The target was the addiction module toxin RelE from Companilactobacillus.

Target sequence: MFKVIISDSIKNSFSKQNCAKDINIIETKLTNNLNNNFYRIKPIRTDKNHQTYEMRVHLDSKNYRMAFSLKDQLASVFYLSTSLQKKSFDKEVQKKLRKG

Starting binder sequence: SRLRRLLRQADRFSRILDAEPSDEEFDRKAARVMRIMVRIALPDASPETQRRVERELLRGAREIRREERAERQ

Predicted starting complex, target first:
């Protein structure tokens, strides 16, 4: 069973009305893809260490890509964006990872 | 580990999508990846169950392809 952690910056970006719902959707969809639908998970191409991945998620009537890292059954979601073009998203994640 | 092997297949699938192959080429290559994923994830399942799950995964793969093609417009 995977544990899912969502960064505070992402959680703080949700409206108060939607926050609990959005968190539950992310946790449920990420867990399901990690257990059953691996074809929906794609590596971040700009990550040389192959430790980060992304998947799509539908939240609040919008389509997003979210980036997460995997270590020891822990999935840590650290970036969420409406940039659905893969190349653009991977560049955004690269910039996020360099800033820390 | 089993997870690492499955994620390597997910990487192969992502590369198939990036290559933007023909419908026939996509179906052929994606079906092979899904078959391998099922063999890794469900090694002890009956051949009938494995084939059913392969079909389900391939249907999902086609959905993803359609979504990504629509976004390139």
């Amino acid at each position: 069973m995977f544990k899912v952690i969502i960064s505070d910056s992402i959680k703080n970006s949700f409206s108060k009305q939607n926050c609990a719902k959005d968190i539950n959707i992310i946790e449920t969809k990420l867990t399901n893809n990690l257990n059953n639908n691996f074809y929906r998970i794609k590596p971040i191409r700009t990550d040389k260490n192959h430790q980060t991945y992304e998947m799509r998620v539908h939240l609040d009537s919008k389509n997003y890509r979210m980036a997460f890292s995997l270590k020891d059954q822990l999935a840590s979601v650290f970036y969420l964006s409406t940039s659905l073009q893969k190349k653009s998203f991977d560049k955004e994640v690269q910039k996020k990872l360099r800033k820390g | 580990s089993r997870l690492r092997r499955l994620l390597r297949q997910a990487d192969r699938f992502s590369r198939i999508l990036d290559a933007e192959p023909s419908d026939e080429e996509f179906d052929r290559k994606a079906a092979r990846v899904m078959r391998i994923m099922v063999r890794i994830a469900l090694p002890d399942a009956s051949p009938e169950t494995q084939r059913r799950v392969e079909r389900e995964l391939l249907r999902g793969a086609r959905e993803i392809r359609r979504e990504e093609r629509a976004e390139r417009q």

All structures and binding outcomes described here came from computational prediction, not from measurement.

## Design 1: E71D

Binder E71, in helix 3, formed a salt bridge with target R56, lay against L84 and hydrogen-bonded to the backbone of Q85. Predicted binding improved with E71D, and this design became the template, the basis for further mutations and comparisons. Aspartate kept those contacts and added a salt bridge to target R65, suggesting that the shorter side chain placed its charge better among the arginines.

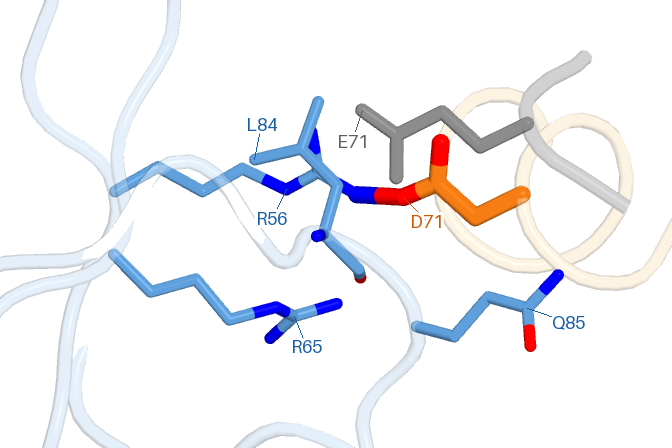
E71D with target R56, R65, L84 and Q85; in close-ups the old side chain is gray, the new one orange and the target's residues blue. Only one of the repeated predictions is pictured each time, with dashes for its possible hydrogen bonds; a bond that most other predictions lack is treated as absent in the text.

## Design 2: L7V

Binder L7, in helix 1, rested against target Y53. Introducing L7V greatly decreased the predicted affinity. Valine still touched Y53, so the contacts alone did not explain the loss. Its shorter reach or lower helix propensity may have contributed.

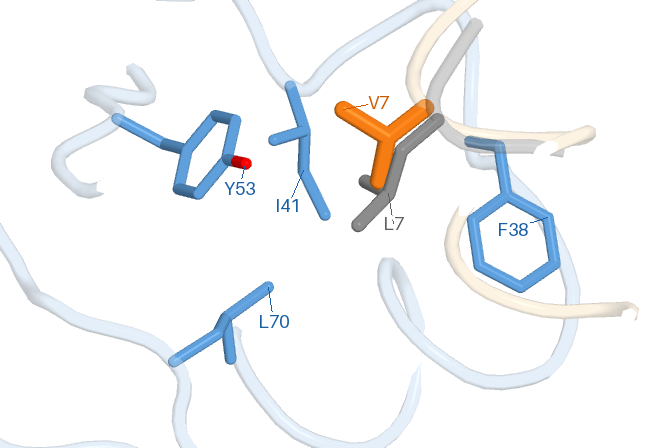
L7V with target F38, I41, Y53 and L70.

## Design 3: D71Y

The template's D71 paired with target R56 and R65 and contacted L84 and the Q85 backbone. D71Y appeared to diminish the modelled affinity. Tyrosine leaned on R56 and L84, but the salt bridges and hydrogen bond were gone. Aromatic contact was probably a poor substitute for charge pairing.

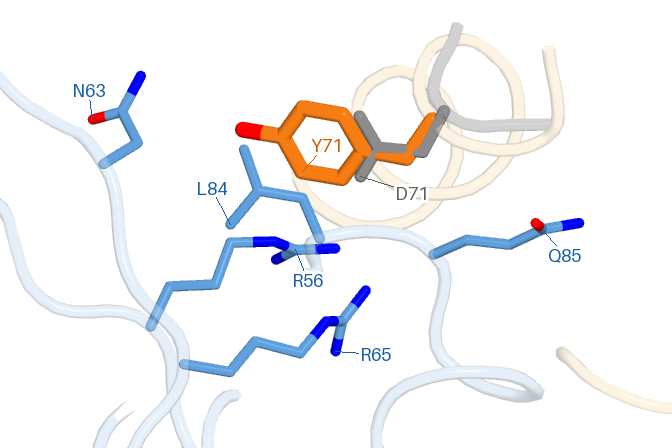
D71Y with target R56, N63, R65, L84 and Q85.

## Design 4: F13E

Binder F13, in helix 1, lay against target Y39. F13E yielded a much looser binder in the prediction, with no reliable placement on the target. A carboxylate was presumably ill suited to replace a nonpolar ring beside the tyrosine.

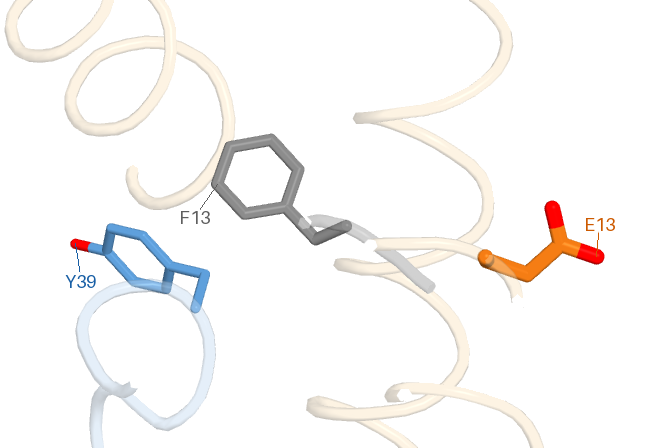
F13E, laid onto the earlier design's pose, with target Y39.

## Design 5: F13A

The same binder phenylalanine, a partner of target Y39, was shortened to alanine. With F13A in the sequence, the expected affinity was far lower, and the binding mode was again uncertain. Since alanine introduced no charge, both results at this position pointed to a need for the large hydrophobic side chain itself.

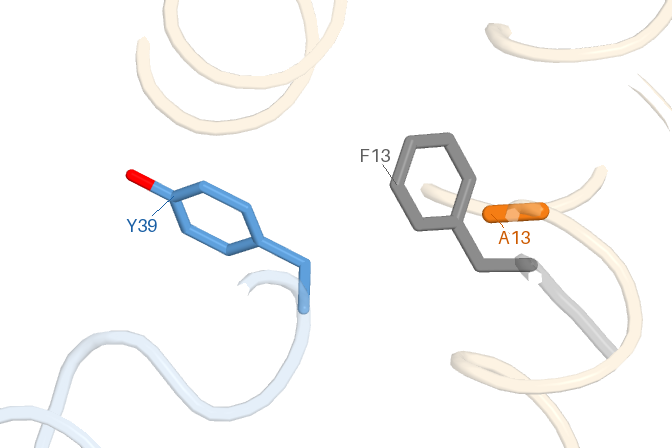
F13A with target Y39.

## Design 6: E68L

Binder E68, in helix 3, formed salt bridges with target K42 and R65. The computed effect of E68L on binding was strongly unfavorable. No dependable arrangement of the complex emerged, probably because leucine could not balance those positive charges.

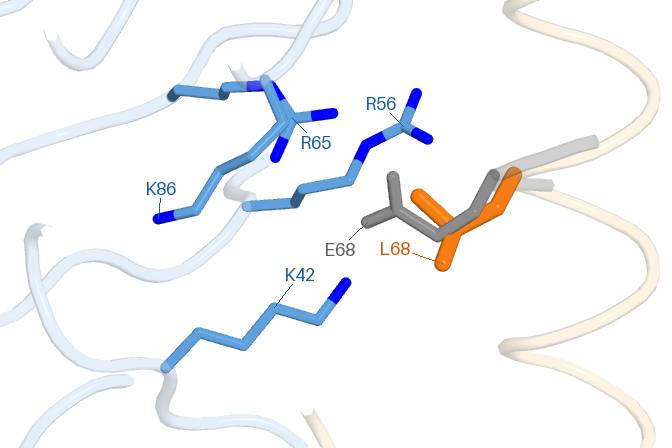
E68L with target K42, R56, R65 and K86.

## Design 7: L3D

Near the start of helix 1, binder L3 nestled against target F2 and F38. Predicted binding worsened with L3D. Aspartate only grazed the two rings, although binder L7 gained contact with target F38, and binder S14 with target P43. A short, charged side chain likely covered this aromatic patch poorly.

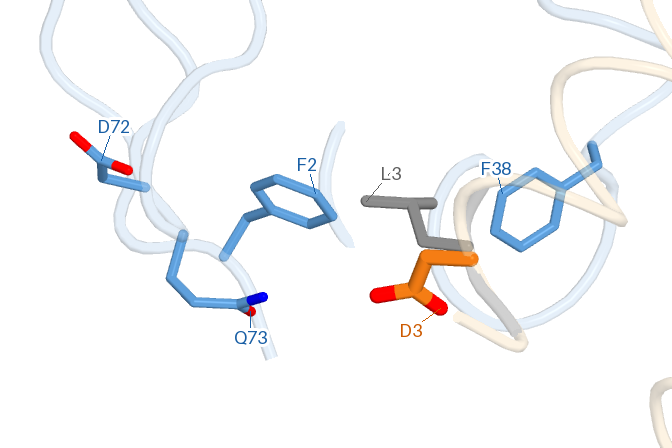
L3D with target F2, F38, D72 and Q73.

## Design 8: L6F

Binder L6, also in helix 1, touched target F38. Introducing L6F decreased the computed affinity. Phenylalanine still met F38, while binder S14 shifted its nonpolar contact from target K42 to P43 and binder E68 settled against K42. The larger ring may have nudged the binder out of position, though the contacts gave no clear cause.

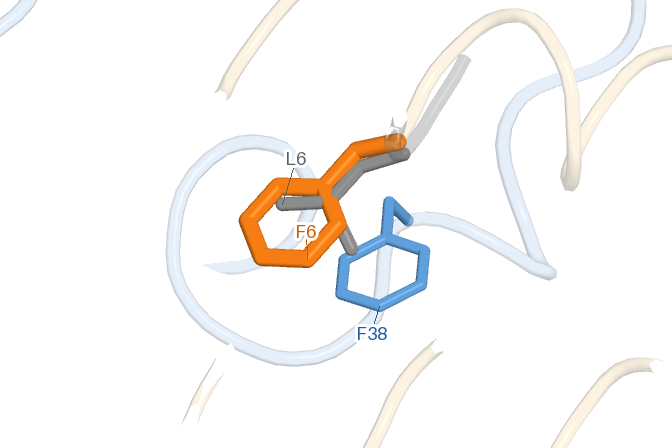
L6F with target F38.

## Design 9: R15E

Binder R15, in helix 1, lay against target R45 despite their like charges. R15E seemed to diminish the predicted affinity. Glutamate formed no salt bridge and made no lasting contact with the target. Arginine's contact was perhaps worth more than the repulsion cost, particularly with binder D11 and D18 already pairing with R45.

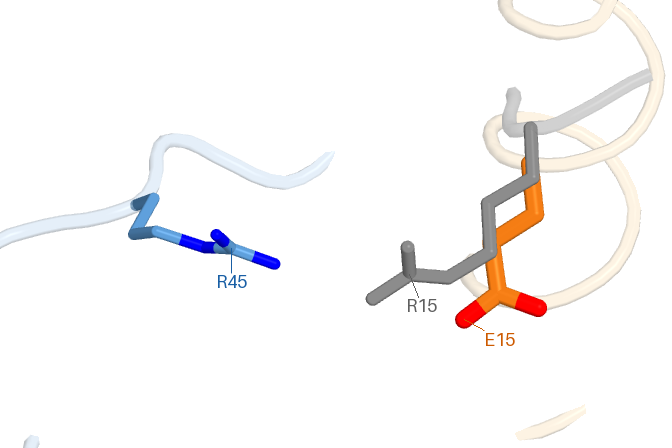
R15E with target R45.

## Design 10: D71R

Binder D71 bridged target R56 and R65, alongside L84 and Q85. D71R gave a far looser binder in the model, and its position on the target could not be assigned with confidence. Repulsion from the arginines was the likely cause, consistent with acids faring best here, neutral tyrosine worse and a positive charge worst.

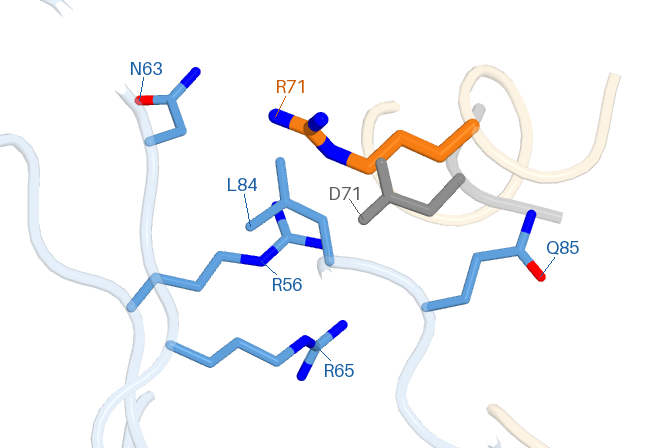
D71R with target R56, N63, R65, L84 and Q85.

## Design 11: M37H

Binder M37, in helix 2, contacted target F38 and Y39. With M37H in place, the expected affinity was essentially unchanged, and the mutation was not retained. Histidine touched only F38. Binder L3 lost its contact with target F38, while binder S14 gained one with target P43. These changes may have been minor or may have offset one another.

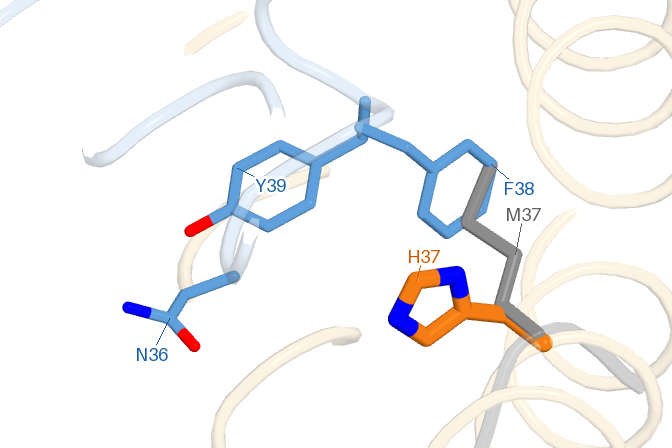
M37H with target N36, F38 and Y39.

## Design 12: E68R

Binder E68, which paired with target K42 and R65, was given the opposite charge. E68R was computed to be highly unfavorable for binding and left the docking geometry uncertain. Repulsion may have contributed, but neutral leucine had also fared badly, so the loss of the acid was the simplest common explanation.

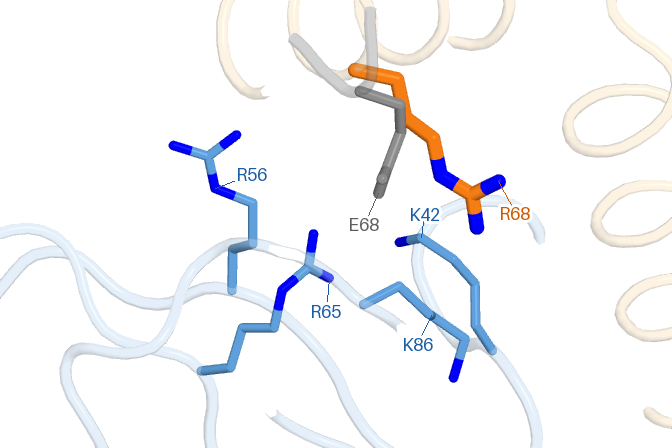
E68R with target K42, R56, R65 and K86.

## Design 13: L3Q

Binder L3, the neighbor of target F2 and F38, was replaced by a neutral polar residue. Modelled binding worsened with L3Q. Glutamine kept only the F2 contact, while binder L7 again reached target F38 and binder S14 reached target P43. Together with L3D, this suggested a preference for a hydrophobic side chain, beyond merely avoiding charge.

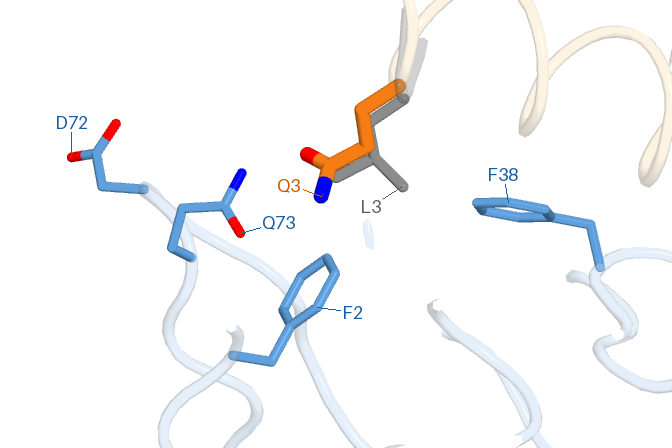
L3Q with target F2, F38, D72 and Q73.

## Design 14: V53R

Binder V53, in helix 3, had no consistent contact with the target. Introducing V53R greatly increased the predicted affinity, and this design became the template. Arginine hydrogen-bonded to target N37 and to the backbone of N36, while binder L3 lost touch with target F38. The long side chain probably extended the interface to polar groups that valine could neither reach nor bond with.

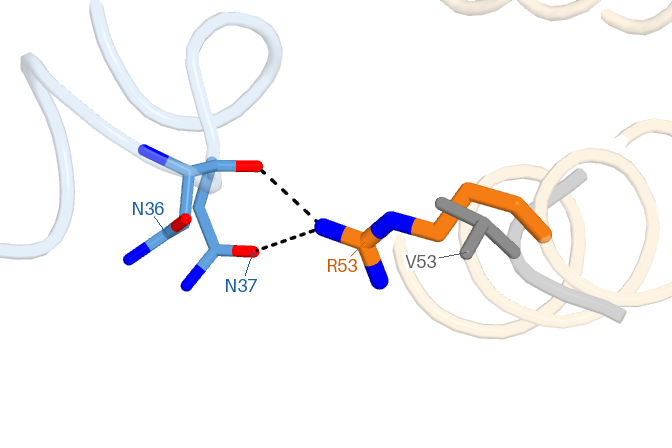
V53R with target N36 and N37.

## Design 15: A41G

Binder A41, in helix 2, made no persistent contact with the target. A41G appeared to leave the computed affinity intact, and the template was kept. Glycine made no lasting contact either, though binder L3 regained target F38. The lost methyl group probably mattered little to the interface.

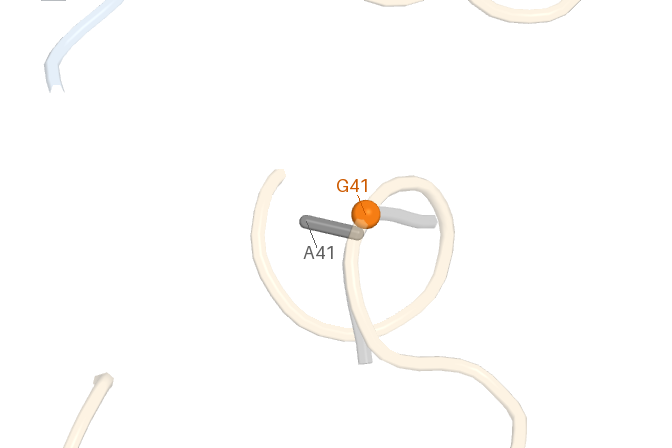
A41G, with no target residue close enough to be drawn.

## Design 16: D11H

Binder D11, in helix 1, touched target P43 and formed a salt bridge with R45. D11H yielded a binder predicted to be about equivalent to the template, and was not adopted. Histidine gave up the salt bridge but lay against target P43 and H50 and hydrogen-bonded to Y53.

Elsewhere, binder S14 lost its contacts with target K42 and R45, and binder R15 no longer held its charge close to R45. Binder L3 regained target F38, while binder E68 approached the like-charged target E54. Gains and losses seemed to cancel.

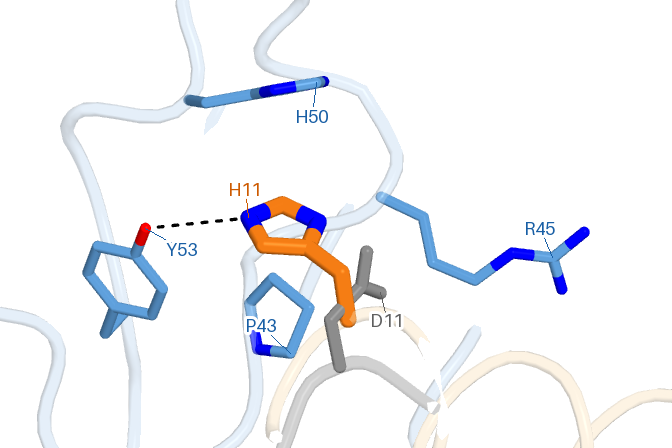
D11H with target P43, R45, H50 and Y53.

## Design 17: I64L

Binder I64, in helix 3, rested against target Y39 and R40. Once I64L was in the sequence, the expected affinity was higher, and the mutation was kept. Leucine touched the same residues, and the salt bridge to target R40 passed from binder E63 to E67. Binder L17 lost contact with target K42, and binder R53 lost its bond to target N37. These changes did not clearly explain the gain, though leucine's shape or greater helix propensity may have helped.

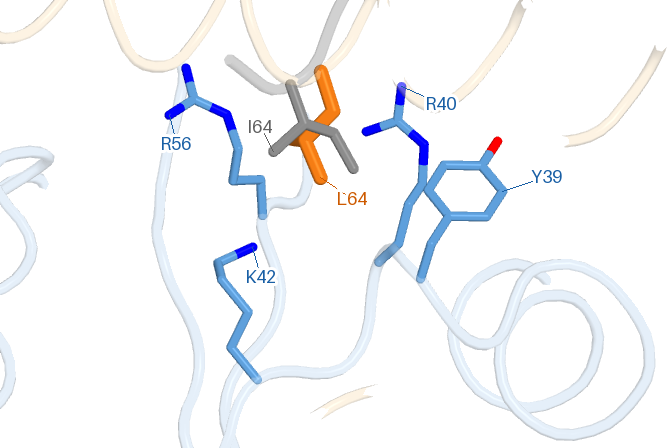
I64L with target Y39, R40, K42 and R56.

## What the predictions favored

The best design combined E71D, V53R and I64L, all in helix 3. It had a confidently modelled interface and was predicted to bind far better than the starting binder.

Final binder sequence: SRLRRLLRQADRFSRILDAEPSDEEFDRKAARVMRIMVRIALPDASPETQRRRERELLRGARELRREERADRQ

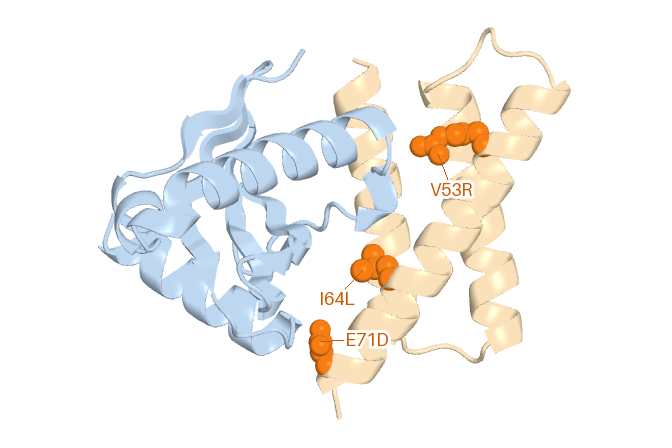
The final complex, with the target in pale blue, the binder in pale orange and the side chains that differ from the start as orange spheres.

The predictions favored hydrophobic cover for the target's aromatic residues: binder L3 against F2, L6 against F38, L7 against Y53, and F13 and L64 against Y39. Size and shape appeared to matter, as leucine outperformed phenylalanine at binder position 6, valine at 7 and isoleucine at 64.

The target's basic patch of K42, R56 and R65 favored acids, with glutamate at binder position 68 and aspartate at 71. Arginine was preferred at binder position 53, where it reached the backbone of target N36, and at 15, beside target R45. Binder positions 11, 37 and 41 tolerated the single alternatives tried.

The models argued against polar residues at binder position 3, shrinking L7 or F13, putting a charge at 13, and removing or reversing the charge at 68 or 71. They also argued against swapping binder R15 for an acid simply because it faced a target arginine.